An aspartate on a loop of the target sat within reach of a cluster of binder arginines, at one end of a site that ran on across a strand and onto helices. The target was a cupin 2 conserved barrel domain-containing protein from an unclassified Sphingomonas, possibly a single domain of it.

Target sequence: MTANETRPMAKMTFFRASSNADPGDDMMTIVGMEELDDAQRALLANDAKGAGVVQCLFRDPDPQGFSMVRAWAKSGFMLPRHSHSADCLYYVLAGEMHMGSVVLRAGDGVYVPRDNVYTFTAGPEGMEMLEFRNAASFDMRLRDNDAAHWGRIMESAERHRARWPDELPPSLRG

Our starting point was a 68-residue minibinder: LTANERRRNRRDAKMDLKVLQLTIKSFIKKNPGASEEEVAALKKEADDKKKEVEALVAEHDAEDEAAA

The two are predicted to dock like this:
Amino acid sequence: MTANETRPMAKMTFFRASSNADPGDDMMTIVGMEELDDAQRALLANDAKGAGVVQCLFRDPDPQGFSMVRAWAKSGFMLPRHSHSADCLYYVLAGEMHMGSVVLRAGDGVYVPRDNVYTFTAGPEGMEMLEFRNAASFDMRLRDNDAAHWGRIMESAERHRARWPDELPPSLRG
Amino acid sequence: LTANERRRNRRDAKMDLKVLQLTIKSFIKKNPGASEEEVAALKKEADDKKKEVEALVAEHDAEDEAAA
Repeated sequence: MTANETRPMAKMTFFRASSNADPGDDMMTIVGMEELDDAQRALLANDAKGAGVVQCLFRDPDPQGFSMVRAWAKSGFMLPRHSHSADCLYYVLAGEMHMGSVVLRAGDGVYVPRDNVYTFTAGPEGMEMLEFRNAASFDMRLRDNDAAHWGRIMESAERHRARWPDELPPSLRG
Repeated sequence: LTANERRRNRRDAKMDLKVLQLTIKSFIKKNPGASEEEVAALKKEADDKKKEVEALVAEHDAEDEAAA
């Protein structure tokens, strides 16, 4: 008998913001770190810990099922250019998401289809958002290792890193 | 440790190991003139870290199962 024959039927599931669930190590896999230099790899690992707060609100036990994450990206946090193996809907709850000249605020969002290369920067007060994906496990594939963009990431991190430990989310700043 | 703290610790430890392994691989590739002793020491550093991370993961997995 295979494991699939013993799987329970899908059930209605409530989730609570108070659960504060960490997504762990098997929800998102970063691919392409071998293409980075030592400083880029260190920044990616260390600044993600300091500038990103992520709560898994829902994750289907089926890896091809839906997932939803609530995230807070602290002021000036800028992602490397990347793509995902799943489609993503971003919905901004507070603060600002900057995508080039486009600024998204509370109630705004963006659809990023799988394999589309993109980035964003959290605004000067940071941002809080929902991330809805049609996969419960997916990659973050580093793309277009652009030295100028990495320079901007490092410069922004240098300007903001000292404030991140004490930074409040934009929704609590009033 | 809470379940959230165990999940975070495993994630962070695995990321730190991946960064170390890639950094050592890059050094070896870029420094073909490095001595055999220097290369062996770097590979040992990566292997020791890997064992440390595997032990942490196993410990946290066991704690998750006991709490379930």

Everything we say here about structures and binding effects was computed, and none of it was measured.

The binder laid its first helix along the site, from the target's loop around D22 to its helical residues D38 and R41. Every edit was made in that binder helix and compared with the working design, the best one up to that point.

## Design 1: R7F

We began with R7F. The binder's R7 lay against target D22 and hydrogen bonded to its backbone. Predicted affinity decreased. The phenylalanine rested on target P23 instead, and the binder's N4 and R11 lost their polar links to target D22. A ring with no hydrogen bond donor probably suited this acidic loop poorly.

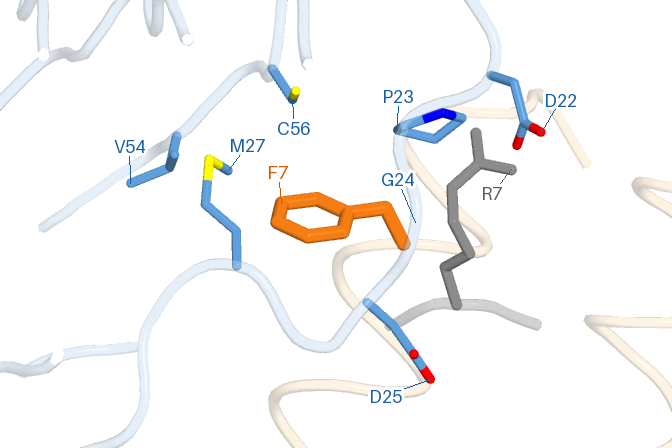
R7F near target D22 and P23, with the old side chain in gray, the new one in orange and target residues in blue. Throughout, dashed lines are the polar contacts of just the one model drawn; only those that persist from model to model count as bonds in the text.

## Design 2: R11A and M15A

Next came R11A with M15A. R11 formed a salt bridge with target D22 and touched G24 and D25, while M15 nestled against target I30, M33 and A45. The predicted loss was large, and no reliable bound arrangement emerged. Removing a charge pair and a hydrophobic contact together likely cost too much, though we could not divide the blame.

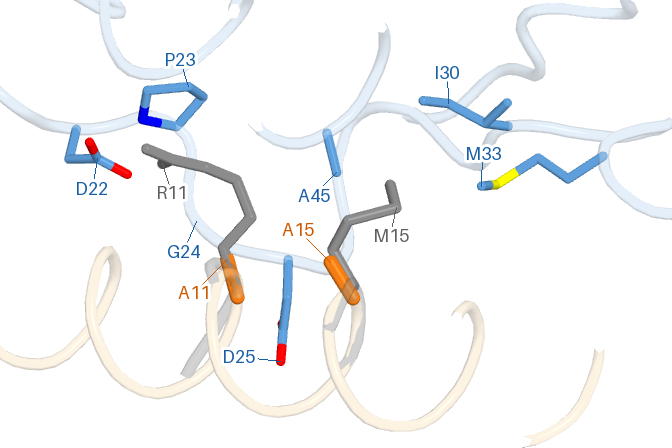
R11A and M15A with target D22, D25, I30, M33 and A45.

## Design 3: K14H

K14H replaced a lysine that leaned on target D25 and made a salt bridge with it. The edit was predicted to be neutral, so we kept lysine. Histidine hydrogen bonded to the same aspartate, apparently an adequate substitute.

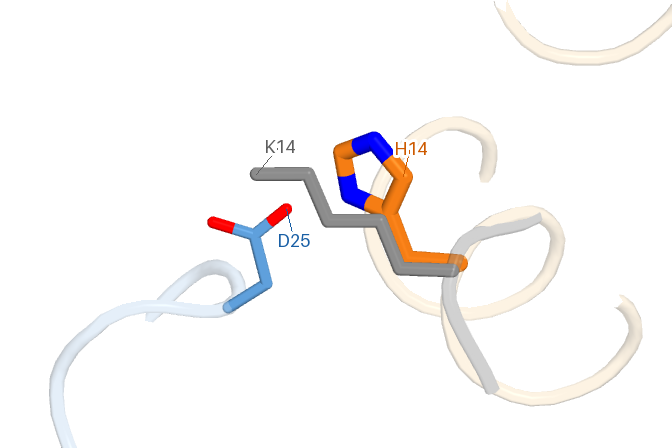
K14H beside target D25.

## Design 4: M15Y

M15Y put an aromatic ring where methionine met target I30, M33 and A45. This design was predicted to bind more weakly. Tyrosine kept those partners and also reached target L44, so the contacts alone did not explain the result. Perhaps flexible methionine fitted the patch better than a rigid ring.

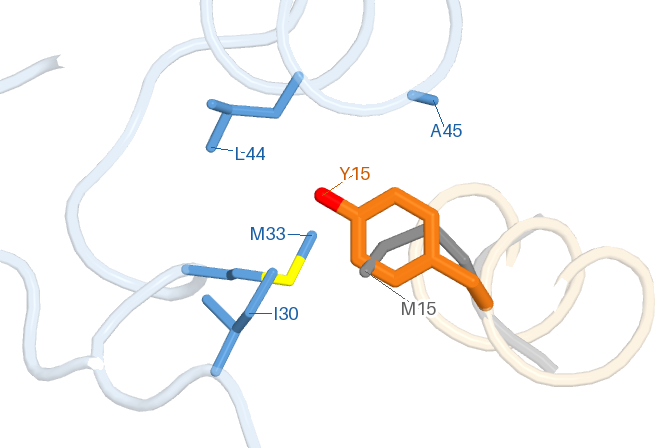
M15Y among target I30, M33, L44 and A45.

## Design 5: D12I

With D12I, we changed an aspartate lying against target K49. Predicted affinity fell sharply, and the binder could not be placed with confidence. A branched hydrocarbon was plausibly a poor replacement for a negative charge beside that lysine.

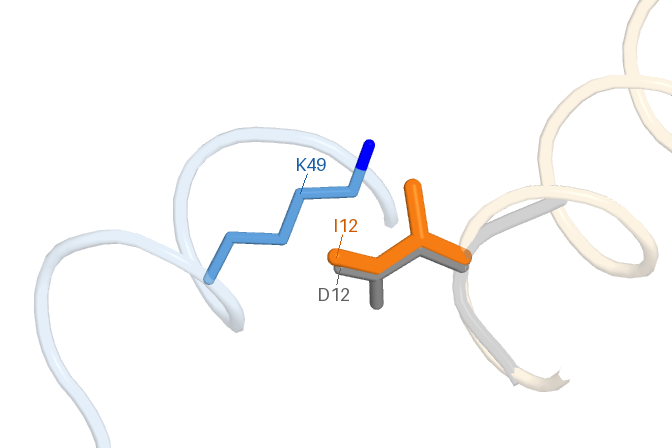
D12I near target K49.

## Design 6: T23D

Further along the helix, T23D replaced a threonine touching target D38. The result was a predicted gain, and this became the working design. The aspartate sat close to the like charge of target D38, but formed a salt bridge with target R41. That arginine also gained hydrogen bonds to the binder's S26 and L22 backbone, while binder N4 reached the backbone of target S19. Engaging R41 seemed to outweigh the repulsion.

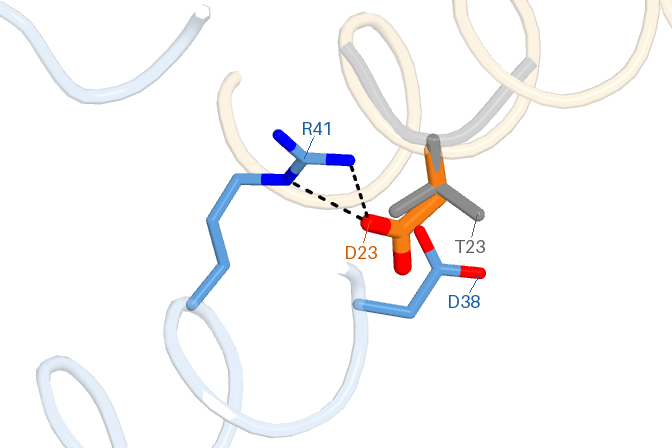
T23D with target D38 and R41.

## Design 7: K14D

K14D reversed the charge of the lysine paired with target D25. It was predicted to be deleterious. Two aspartates now faced each other, and binder N4 lost its bond to target S19. Since histidine had been tolerated, repulsion was a likelier cause than the absence of lysine.

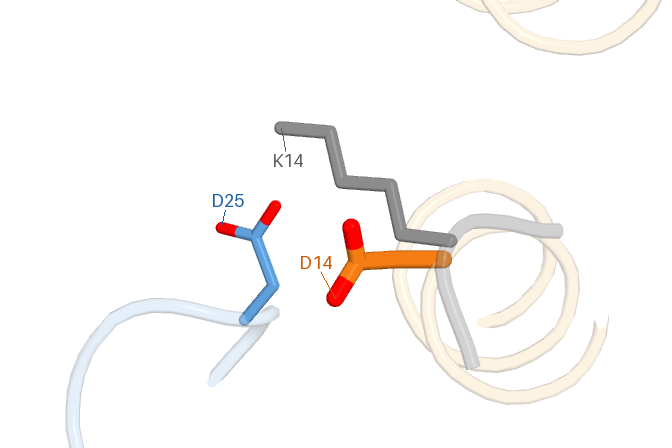
K14D beside target D25.

## Design 8: D23Y

D23Y exchanged the aspartate that touched target D38 and paired with R41. The design was predicted to bind much more weakly, with no dependable placement on the target. Tyrosine may have been too bulky for a spot that had accommodated small polar side chains.

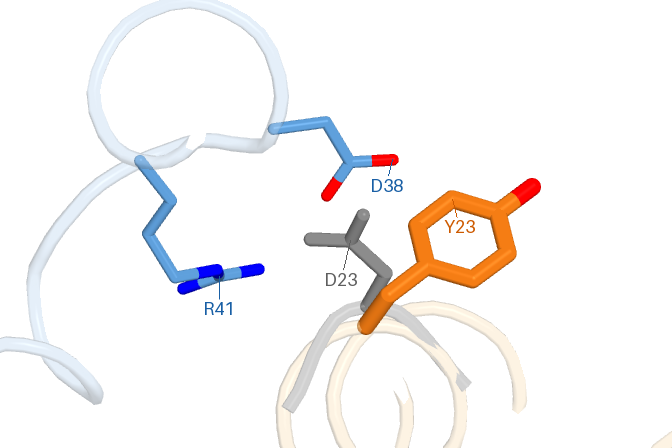
D23Y with target D38 and R41.

## Design 9: N4E and D12N

Here we combined N4E and D12N. N4 touched target A21 and hydrogen bonded to the backbone of S19, N20 and D22, while binder D12 lay against target K49. Predicted affinity decreased steeply. E4 found no stable partner, N12 still touched target K49, and the binder's L22 and S26 lost their hydrogen bonds to target R41. Glutamate cannot donate hydrogen bonds as asparagine does, and position 12 had lost its charge, so either edit could have been responsible.

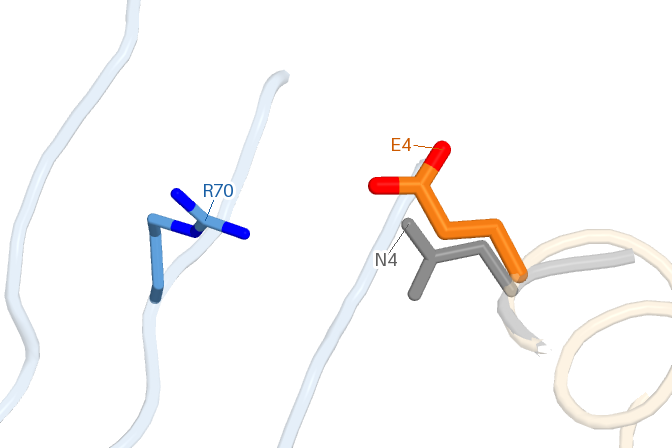
N4E with target R70.

## Design 10: V19A and S26P

V19A and S26P altered two neighbors of target R41: the valine pressed against it and the serine hydrogen bonded to it. Together they brought a large predicted loss, leaving the complex uncertain. Alanine offered less surface, and proline both removed a hydroxyl and risked distorting the helix, but neither was tested alone.

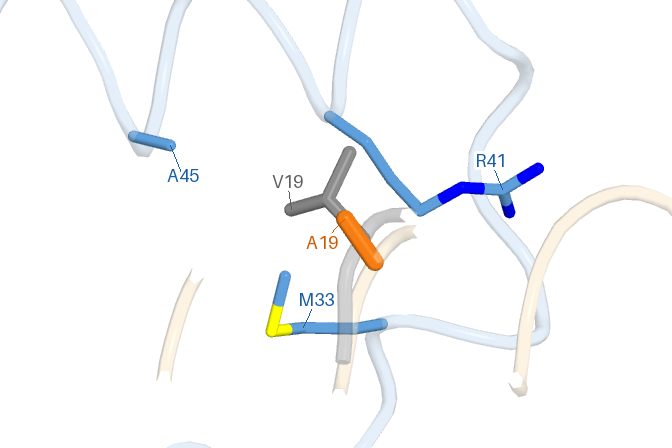
V19A with target M33, R41 and A45.

## Design 11: D12E

D12E lengthened the acidic side chain resting on target K49 by one carbon. This design was predicted to bind more tightly, and we carried it forward. Glutamate kept the same partner, and binder R8 now lay against target D22. The extra reach may have helped the helix settle while preserving the charge, though the contacts offered little explanation.

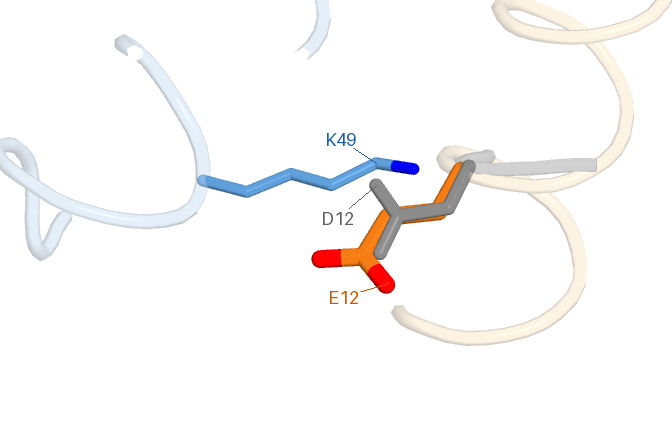
D12E beside target K49.

## Design 12: E12Q and V19T

We then paired E12Q, at the contact with target K49, with V19T, at the contact with target R41. The pair was predicted to be strongly deleterious, and no trustworthy binding geometry was found. Both edits roughly preserved shape, which suggested that the charge at 12, the nonpolar surface at 19, or both mattered.

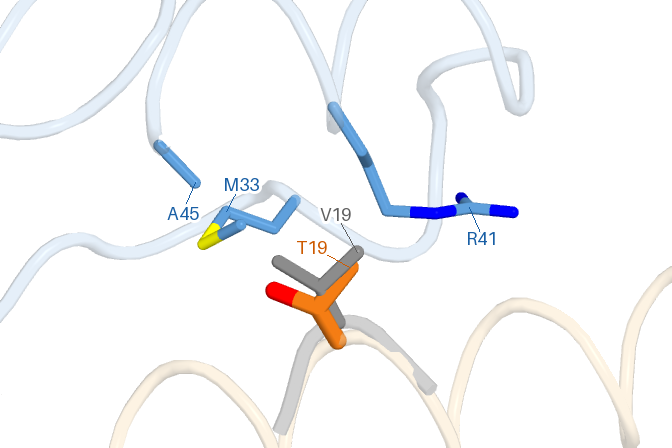
V19T with target M33, R41 and A45.

## Design 13: E5D and D23N

E5D changed a residue with no lasting target contact, and D23N changed the aspartate that paired with target R41 while close to D38. Predicted affinity increased, and both edits entered the working design. D5 still had no steady partner. N23 touched target D38 and hydrogen bonded to R41, so it plausibly held the arginine without repelling the aspartate. We could not, however, exclude a contribution from E5D.

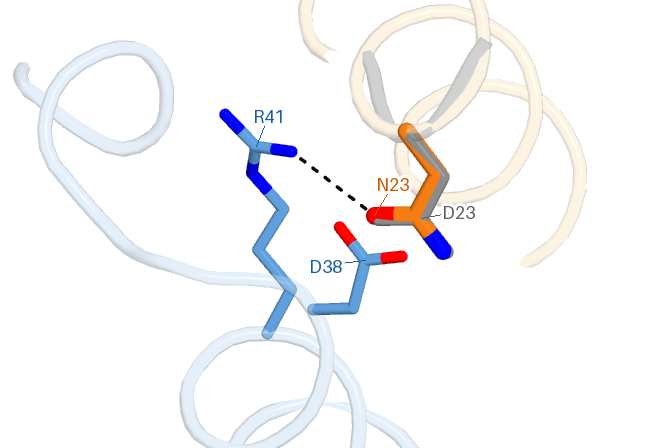
D23N with target D38 and R41.

## Design 14: R7K and L22Y

R7K came together with L22Y. R7 hydrogen bonded to the backbone of target D22. The binder's L22 lay against target M33, E34 and R41, with its backbone bonded to that arginine. We saw a large predicted loss and no convincing docked structure. Tyrosine's bulk seemed the more disruptive change, but this design could not separate the two.

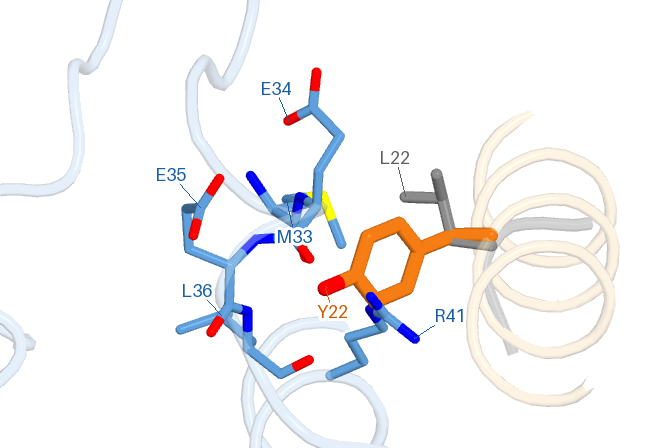
L22Y with target M33, E34 and R41.

## Design 15: E12D and L22F

E12D shortened the acid at target K49, and L22F replaced the leucine against target M33, E34 and R41. Predicted affinity dropped markedly. The binder shifted: F22 kept those neighbors but lost the backbone bond to target R41, and D12 still touched target K49 while bonding to the G50 backbone. Binder N4 left target A21 and D22 for V53, and binder R7 reached target N20 and Q55. The ring may have displaced the helix, although E12D also undid an earlier predicted gain.

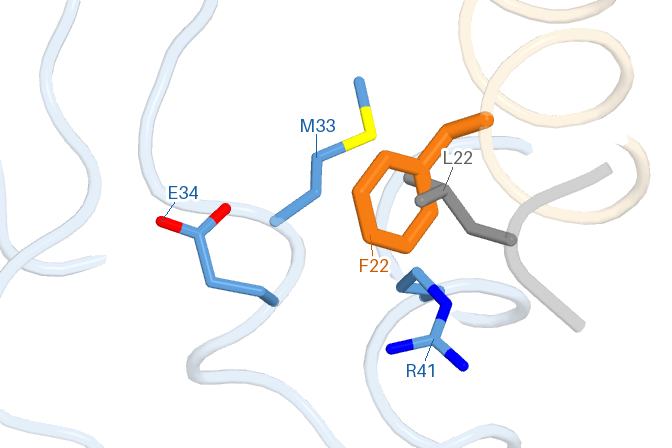
L22F with target M33, E34 and R41.

## Design 16: R7E

R7E swapped an acid for the arginine bonded to the backbone of target D22. Binding was predicted to be far weaker, and the binder's position became uncertain. Glutamate removed a donor and probably met repulsion from the loop's aspartates.

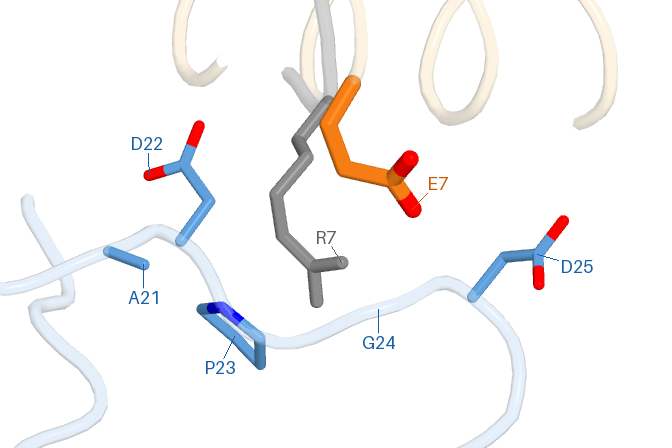
R7E near target D22 and D25.

## Design 17: R7K

R7K, on its own, put lysine at that same backbone contact with target D22. Predicted affinity was essentially unchanged, and arginine stayed. Lysine kept the hydrogen bond and touched target D22 and G24, though binder N4 no longer nestled against that aspartate. Either positive donor seemed to serve, which pointed to L22Y as the main problem in design 14.

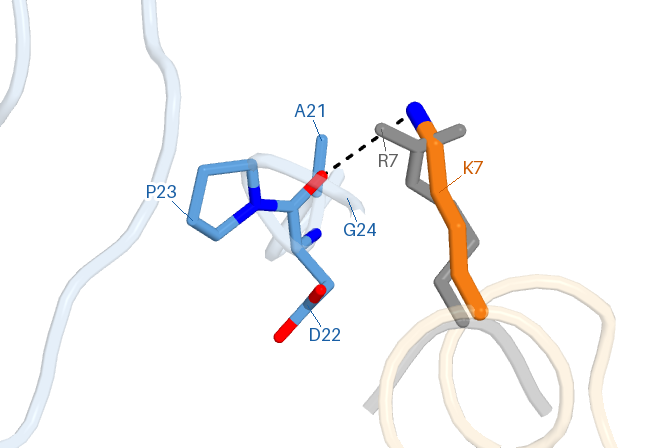
R7K with target D22 and G24.

## Design 18: R11V

R11V replaced the arginine that formed a salt bridge with target D22 and touched G24 and D25. The edit was predicted to be highly deleterious. Valine only grazed target D25, the binder moved, and its N4 lost hold of target A21 and D22. The long, charged side chain had apparently anchored this end of the helix.

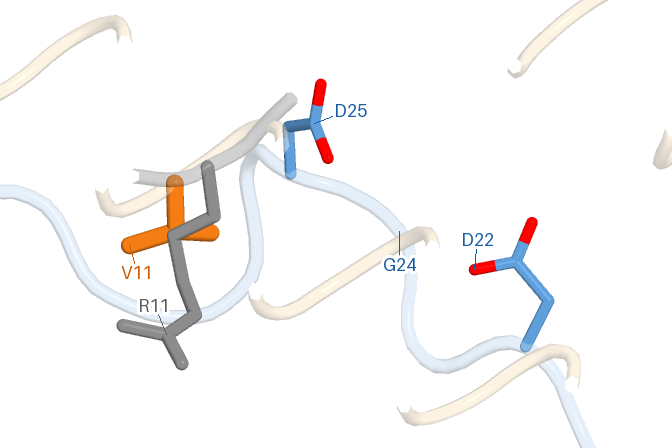
R11V with target D22, G24 and D25.

## What the predictions favored

The best design overall was design 13, carrying E5D, D12E and T23N relative to the start. It was predicted to bind much more tightly than the starting binder, with a confidently modelled interface.

Final sequence: LTANDRRRNRREAKMDLKVLQLNIKSFIKKNPGASEEEVAALKKEADDKKKEVEALVAEHDAEDEAAA

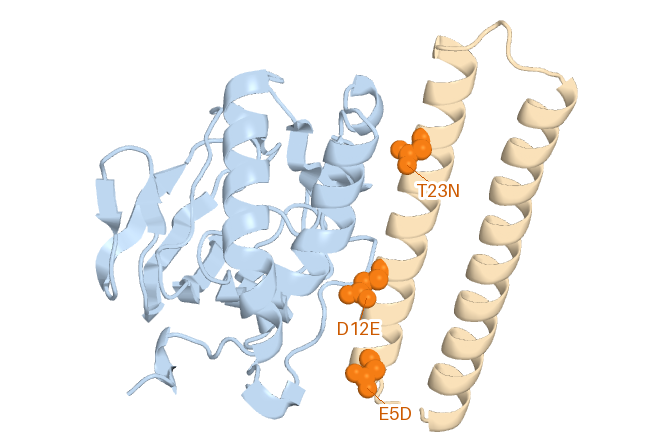
The whole final complex, with the target in pale blue, the binder in pale orange and side chains that differ from the start as orange spheres.

At the target's acidic loop, the predictions favored donors and positive charge on the binder: asparagine at 4, arginine or lysine at 7, arginine at 11, and lysine or histidine at 14. Acids here, or hydrophobic replacements at 7 and 11, accompanied predicted losses.

In the middle, they favored methionine over tyrosine at binder position 15, against target I30, M33 and A45. Target K49 was best served by glutamate at 12, alongside the salt bridge from binder D16, which was never varied.

Around target R41, they favored a small polar partner at binder position 23, with asparagine in the best design. V19, L22 and S26 completed that contact, although they were only changed in paired edits. Aromatic rings at 22 and 23 looked best avoided, as did trading the valine and serine for alanine and proline.